# Tuning a minibinder for HicB

Our target is HicB, from Alphaproteobacteria.

Target sequence: MKYKGYTSSAIDFDEEDKLFSGTIDGIKDVVHFAASSADDLVQAFHDSVDDYLTYCQERGEEPDKPFNGRILLRTSPELHRKAAMVAAREGLSLSKWLSRIIDRAA

Starting binder: SKLDELVAKIVQRLIDHKKGDRFYFRVSRDEIEEARRLLGGPEEPLTYEEREEFLEKLLKELKGDIRKFMKNITPESTKEFKKKLKNFFKRNLQ

Predicted starting complex, target first:
């Protein structure tokens, strides 16, 4: 699910309680939302994001930036070269090759 | 106490955010730090990693209790959940 740039990617379902639940990805606050239907779950996610943003505004704080897919990697020149060479051999950009590796490791 | 007031505020916010079968639970980073100060914890703020560990542990331990409380909100269950949340803070923020 995506809303205002925030995501929730790990949705849990409790069969006993018949309740869907999730968290907002990549923020430093605890935000847990839940609902008994898919439609209500989407709305609970939206409500939780809006609440988080309102709280940040009230405190005069910048919200944590949502996951936008940009990663800064600082590594050795040697490892950078190796990764670039392997990606090129597979016909992939460095970013696509790394994304595939990350996806398999997750 | 001031810790009881903070816990009550967090729990009341959870109650106020319930809309039918949906709800959301928030404990903000500043509330975590306030609880820590009230419990006599270190003056240095939690690091990003320490805060992530706290968030994971809170949800792992209390997710079931949150769901149980939200299914049957009574004065007795509210008091019980406040006590569980307070005890979690005491165990993890001193």
């Amino acid at each position: 699910m995506k809303y205002k740039g925030y995501t929730s990617s790990a949705i849990d379902f409790d069969e006993e309680d018949k309740l869907f639940s999730g968290t907002i990805d990549g923020i430093k606050d605890v935000v847990h939302f839940a609902a008994s239907s898919a439609d209500d779950l989407v709305q609970a996610f939206h409500d939780s994001v809006d609440d988080y943003l309102t709280y940040c505004q009230e405190r005069g704080e910048e919200p944590d930036k949502p996951f936008n897919g940009r990663i800064l990697l600082r590594t050795s020149p040697e490892l950078h070269r190796k990764a670039a060479m392997v990606a090129a051999r597979e016909g992939l950009s460095l970013s696509k090759w790394l994304s595939r590796i990350i996806d398999r490791a997750a | 106490s001031k810790l009881d007031e903070l816990v009550a505020k967090i729990v009341q916010r959870l109650i106020d955010h319930k809309k039918g079968d949906r709800f959301y639970f928030r404990v903000s980073r500043d509330e975590i730090e306030e609880a820590r100060r009230l419990l006599g914890g270190p003056e240095e703020p939690l690091t990003y990693e320490e805060r992530e560990e706290f968030l994971e542990k809170l949800l792992k331990e209390l997710k079931g209790d949150i769901r149980k409380f939200m299914k049957n909100i009574t004065p007795e269950s509210t008091k019980e959940f406040k006590k569980k949340l307070k005890n979690f803070f005491k165990r993890n923020l001193q």

Every structure and binding effect we discuss here is computed, not measured.

## 1. Glu31Ile

We begin in the binder's second helix with Glu31Ile, which gives a poorer predicted binder. Glutamate only grazes the target's Tyr55, and isoleucine makes no lasting contact, so the contacts explain little. The starting design remains the current lead.

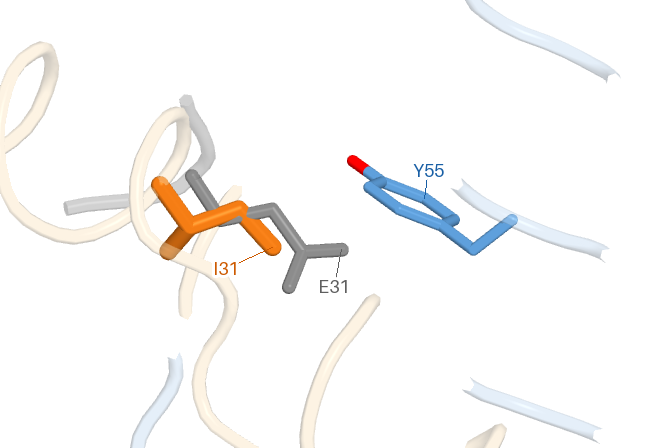
Glu31Ile beside target Tyr55, with the old side chain in gray, the new one in orange and the target in blue. The close-ups each come from a single predicted structure, whose polar contacts are dashed; the text follows the consensus of the predictions, so the two can differ.

## 2. His17Lys

His17Lys, in the binder's first helix, underperforms in silico and is dropped. Histidine brushes the target's Asp51, whereas lysine forms a salt bridge with it. That looks attractive, so the contacts leave the loss unexplained.

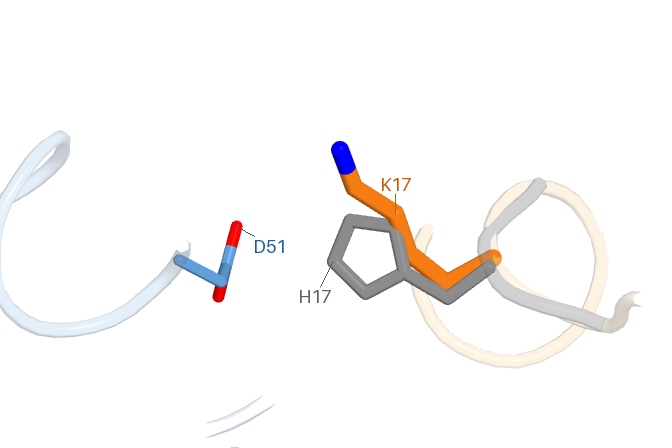
His17Lys beside target Asp51.

## 3. Arg22Ala

With Arg22Ala, in the loop before the binder's strand, predicted affinity increases, and this design becomes the current lead. Arginine lies against the target's Ala35, Asp40, Gln43 and Ala44, forming salt bridges with Asp40 and Asp47. Alanine touches only Ala35, and the binder's Lys19 takes over the bridge to Asp47. Perhaps a small residue relieves crowding while a neighbour supplies the charge.

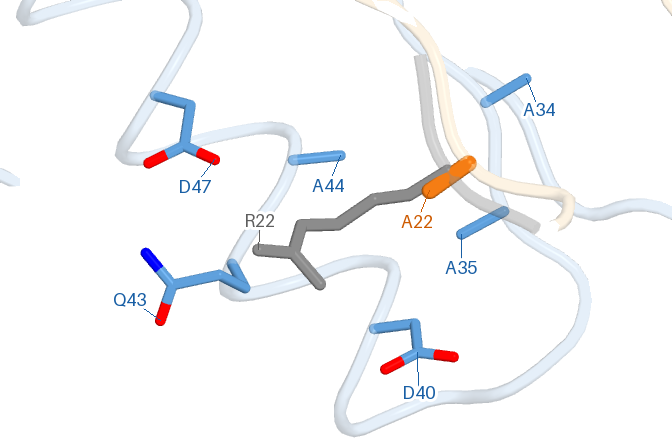
Arg22Ala with target Ala35, Asp40, Gln43, Ala44 and Asp47.

## 4. Ala22Thr

At the same position, Ala22Thr comes out behind in the prediction. Threonine keeps the contact with target Ala35 and also reaches Ala44. Its branched side chain may be too much for this space, so alanine stays.

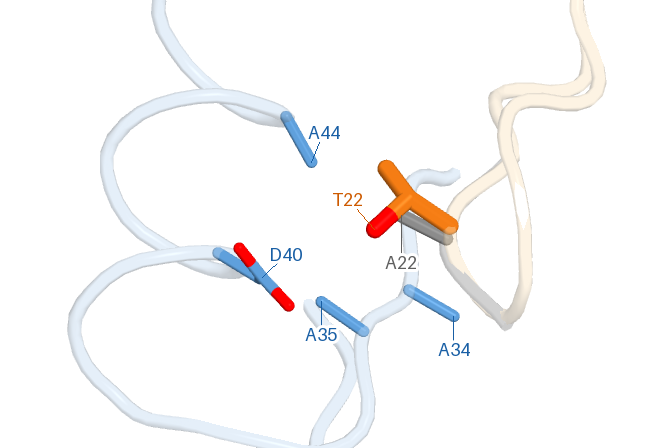
Ala22Thr with target Ala35 and Ala44.

## 5. Ala22Val

Ala22Val is a far poorer predicted binder than the current lead. Valine extends beyond the target's Ala35 to Asp40 and Ala44. It is about the size of threonine, so the steeper cost may come from placing a wholly nonpolar branch against a carboxylate.

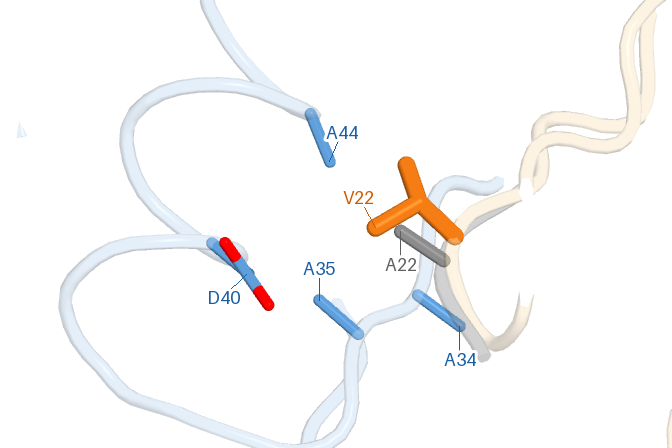
Ala22Val with target Ala35, Asp40 and Ala44.

## 6. Ser28Tyr

With Ser28Tyr, in the loop after the binder's strand, the modelled interface deteriorates. Serine sits against the target's Tyr55 and hydrogen-bonds to it. Tyrosine touches target Asp29 and Tyr55 without making that bond, and the binder's Arg26 loses contact with Tyr55. The extra surface apparently cannot replace a well-placed hydroxyl, and we keep serine.

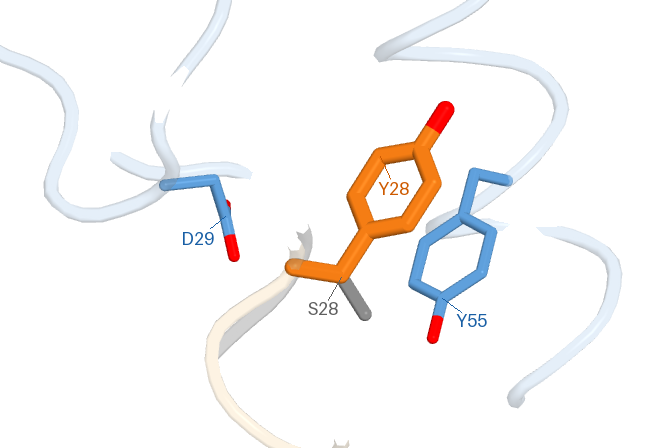
Ser28Tyr with target Asp29 and Tyr55.

## 7. Ala22Phe

Back in the earlier loop, predicted affinity decreases sharply with Ala22Phe. Where alanine meets only target Ala35, the ring also presses on Asp40, Gln43 and Ala44. The binder's Asp21 loses its hydrogen bond to target Ser36 and ends up near the like-charged Asp40. This suggests that bulk displaces the loop, and alanine again stays.

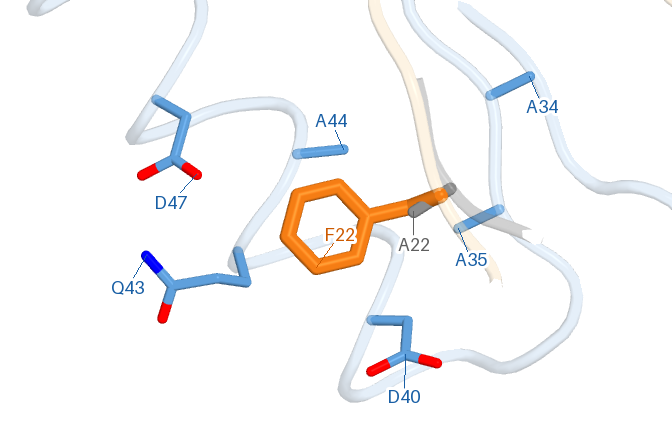
Ala22Phe with target Ala35, Asp40, Gln43 and Ala44.

## 8. Leu55Phe

Leu55Phe, in the binder's third helix, ties with the current lead in silico and is not carried forward. Leucine rests on the target's Lys28, Asp29 and Val30, and phenylalanine on Thr23 and Val30. One nonpolar fit seems as good as the other.

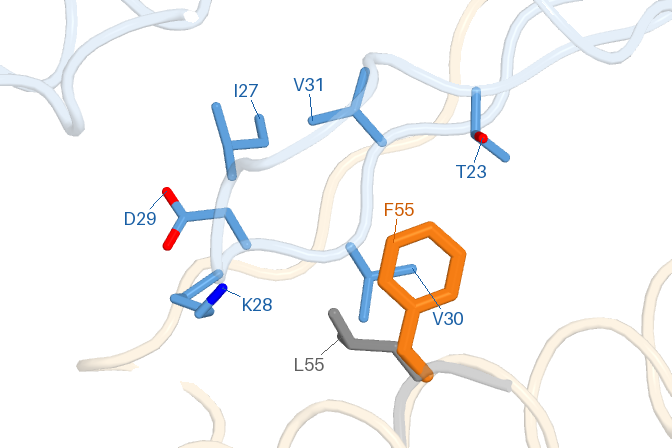
Leu55Phe with target Thr23, Lys28, Asp29 and Val30.

## 9. Phe23Trp

In the binder's strand, Phe23Trp leaves predicted affinity about the same. Both residues lie against the target's Ala34 and pair with its backbone. The larger ring also reaches target His32, while the binder's Arg67 loses a hydrogen bond to target Ser21. With no net gain, phenylalanine stays.

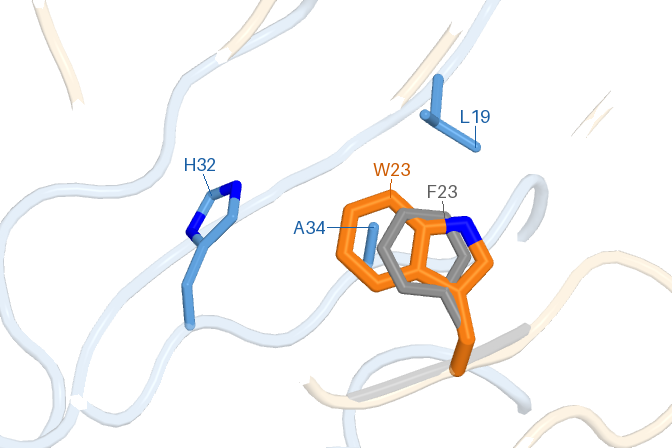
Phe23Trp with target Leu19, His32 and Ala34.

## 10. Arg67His

Arg67His, in the binder's third helix, outperforms in silico and joins Arg22Ala in the current lead. Arginine forms salt bridges with the target's Asp12 and Asp14, hydrogen-bonds to Ser21 and touches Leu19. Histidine instead hydrogen-bonds to Asp14 and His32, nestling against them, Asp17 and Leu19.

Nearby, the binder's Phe23 gains contact with target Leu19, and its Lys71 loses a salt bridge to target Asp17. A compact polar ring may suit this spot better than flexible charge pairs, which must compete with water.

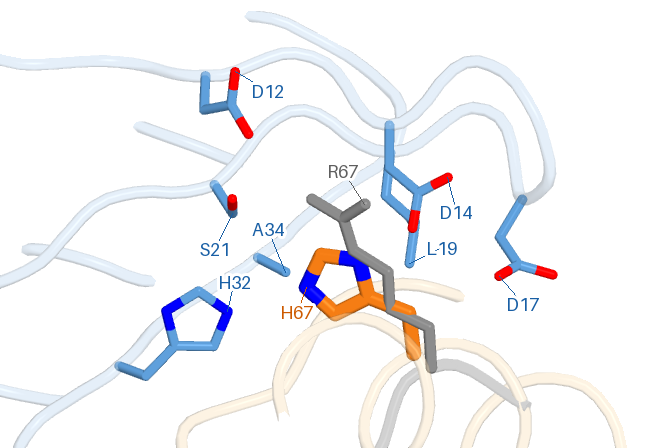
Arg67His with target Asp12, Asp14, Asp17, Leu19, Ser21 and His32.

## 11. Lys19Arg

Lys19Arg, in the loop before the binder's strand, comes out level in the prediction. Either side chain forms the salt bridge to target Asp47, suggesting that the charge matters more than its shape. We keep lysine.

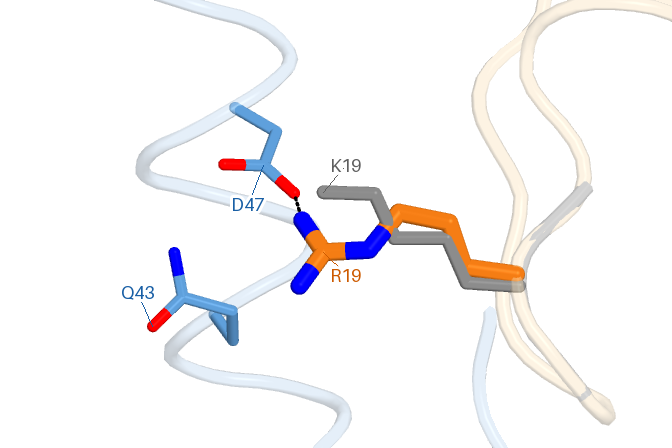
Lys19Arg with target Gln43 and Asp47.

## 12. Ser28Thr

Ser28Thr is a poorer predicted binder, so serine stays. Threonine still touches the target's Tyr55, but despite having a hydroxyl it loses the hydrogen bond, just as tyrosine does. The binder's Asp30 also packs less closely with target Arg59 and approaches the like-charged Glu61. The added methyl may spoil the loop's geometry.

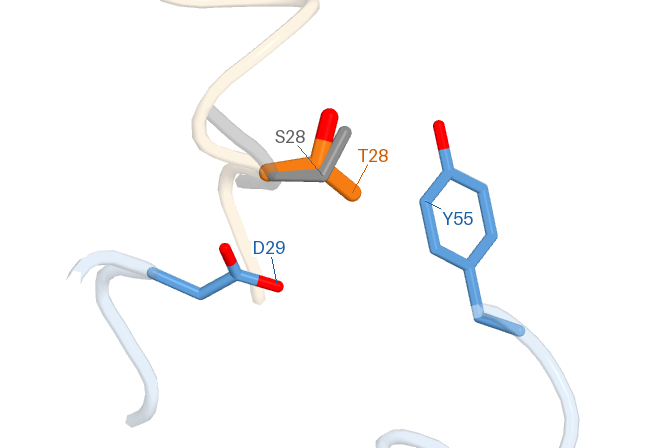
Ser28Thr with target Asp29 and Tyr55.

## 13. Tyr24Gln

With Tyr24Gln, in the binder's strand, predicted affinity holds steady. Tyrosine covers the target's Phe33, Ser48 and Asp51; glutamine gives up Phe33 but hydrogen-bonds to Asp51. The binder's Arg26 rearranges, losing its salt bridge to Asp51 and bonding to the Ser48 backbone. These trades may cancel, and the current lead is unchanged.

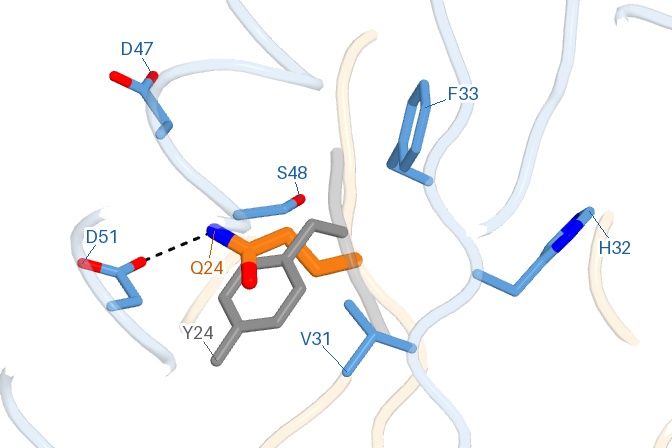
Tyr24Gln with target Phe33, Ser48 and Asp51.

## 14. Ala22Val

Ala22Val, now in a binder carrying His67, again underperforms in silico, though less severely. Valine leaves the target's Ala35 for Asp40 and Ala44. This fits our picture of a cramped site, and we keep alanine.

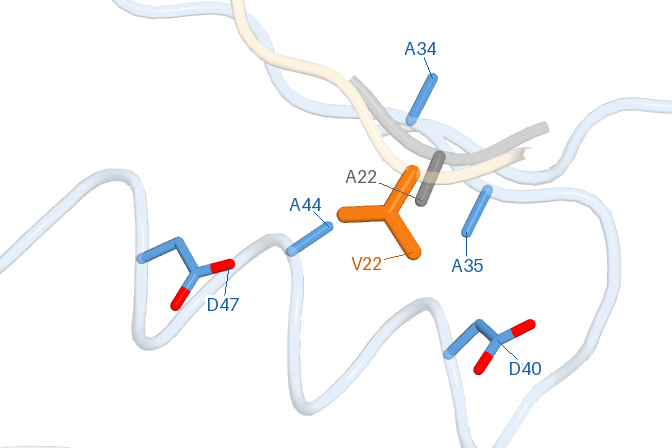
Ala22Val with target Ala35, Asp40 and Ala44.

## 15. Tyr48Val

Tyr48Val, in the binder's third helix, is a comparable predicted binder and is not adopted. Both side chains touch the target's Lys28, so the aromatic ring appears dispensable.

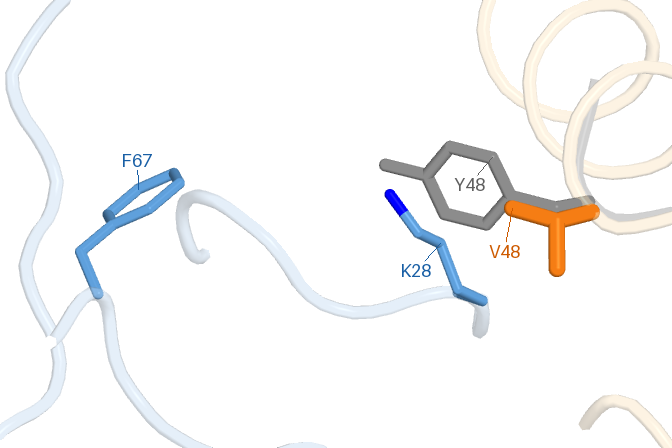
Tyr48Val with target Lys28 and Phe67.

## 16. Phe23Tyr

Phe23Tyr makes little difference in the prediction. Tyrosine loses touch with the target's Leu19 but preserves both the packing and the backbone hydrogen bond at Ala34. That seems sufficient to match phenylalanine, which stays.

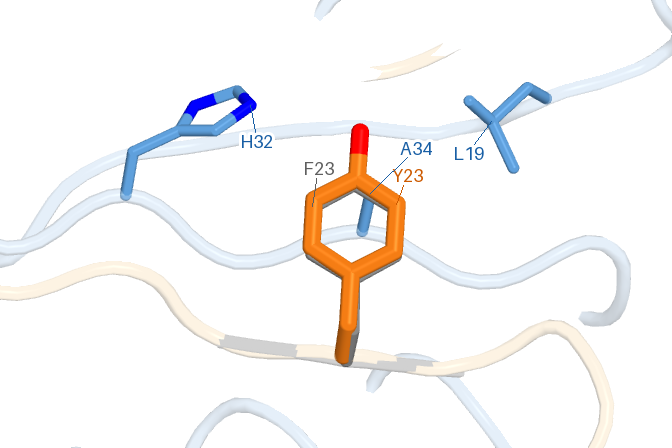
Phe23Tyr with target Leu19, His32 and Ala34.

## 17. Phe23Arg

With Phe23Arg, the modelled interface deteriorates greatly, and the current lead stands. The backbone bond to target Ala34 survives, but packing against Ala34 and Leu19 disappears, and the binder's Ala22 comes away from target Ala35. Recall that phenylalanine, tryptophan and tyrosine all cover Ala34. A flexible, charged chain is probably a poor cover for this nonpolar patch.

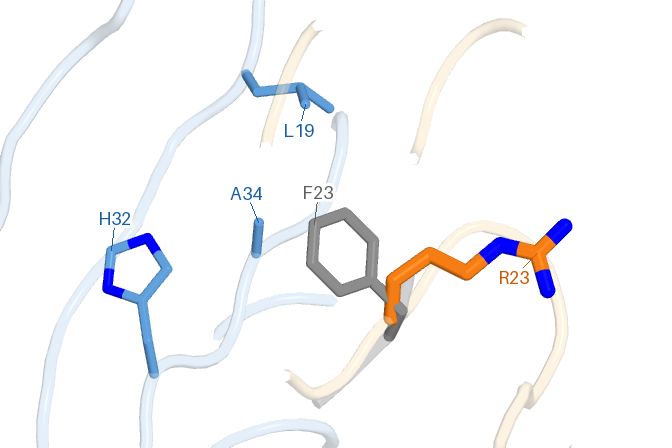
Phe23Arg with target Leu19, His32 and Ala34.

## 18. Arg29Tyr

Arg29Tyr, in the binder's second helix, performs about equally in silico, so arginine stays. The substitution removes salt bridges to the target's Asp29 and Asp64, keeps a backbone hydrogen bond to Asp29 and adds contact with Lys28. Either those bridges contribute little or the new packing compensates.

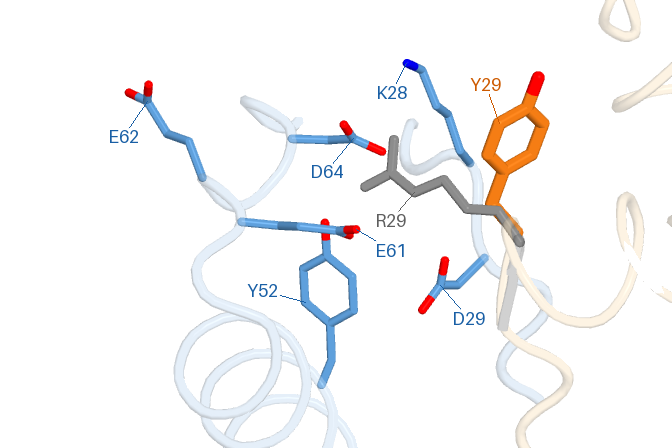
Arg29Tyr with target Lys28, Asp29 and Asp64.

## 19. Leu55Lys

Leu55Lys, in the binder's third helix, comes out ahead in the prediction and becomes the current lead. Leucine touches the target's Lys28 and Val30. Lysine keeps the Val30 contact and adds a hydrogen bond to the backbone of target Ile27.

Its long stem plausibly does the packing, while its amino group offers a bond that leucine and phenylalanine cannot. Other contacts shift too and may contribute: the binder's Arg29, for instance, trades its backbone bond to target Asp29 for a hydrogen bond to Tyr52.

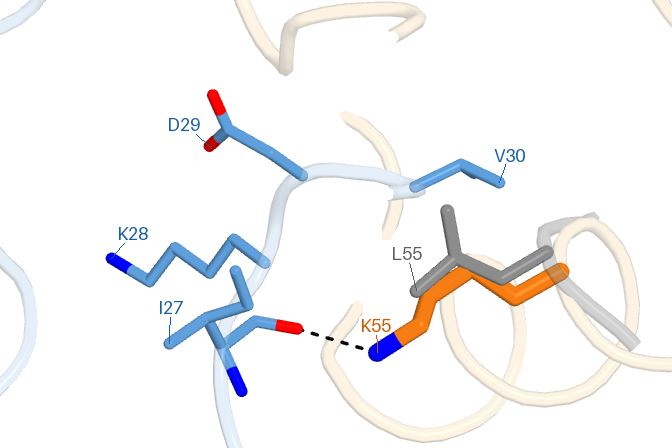
Leu55Lys with target Ile27, Lys28 and Val30.

## What HicB wants from a binder

The best design in this series carries Arg22Ala, Arg67His and Leu55Lys. It is a far better predicted binder than the start, and its interface is modelled with confidence.

Final binder: SKLDELVAKIVQRLIDHKKGDAFYFRVSRDEIEEARRLLGGPEEPLTYEEREEFKEKLLKELKGDIHKFMKNITPESTKEFKKKLKNFFKRNLQ

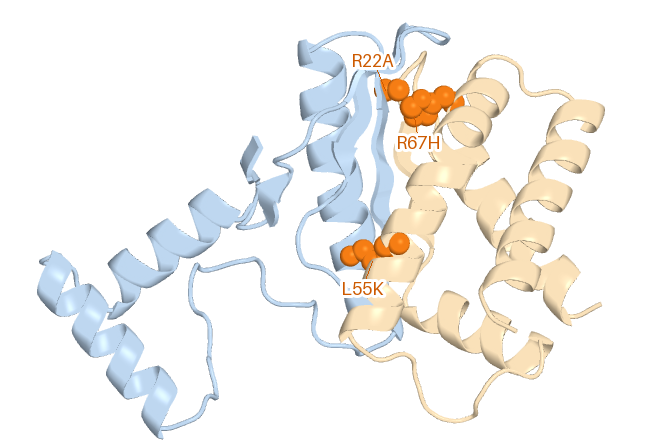
The final complex, with HicB in pale blue, the binder in pale orange and the side chains of Ala22, Lys55 and His67 as orange spheres.

So what do the predictions favor? At the centre is a strand whose Phe23, Phe25 and Val27 pair with the backbone of the target's Ala34, His32 and Val30. Binder position 23 does best with an aromatic ring. The flanking loops do best with small residues: alanine at 22, and serine at 28 to hydrogen-bond with target Tyr55. Either lysine or arginine at binder position 19 can serve target Asp47.

On the binder's third helix, the predictions favor side chains that both pack and hydrogen-bond: lysine at 55, reaching the target's Ile27 backbone, and histidine at 67, linking the target's Asp14 and His32. Binder positions 24, 29 and 48 tolerate the substitutions tried.

The predictions argue against bulk or branching at binder positions 22 and 28, arginine at 23, lysine at 17 and isoleucine at 31. And although this face of HicB is rich in acidic residues, an extra salt bridge is no guarantee of higher predicted affinity.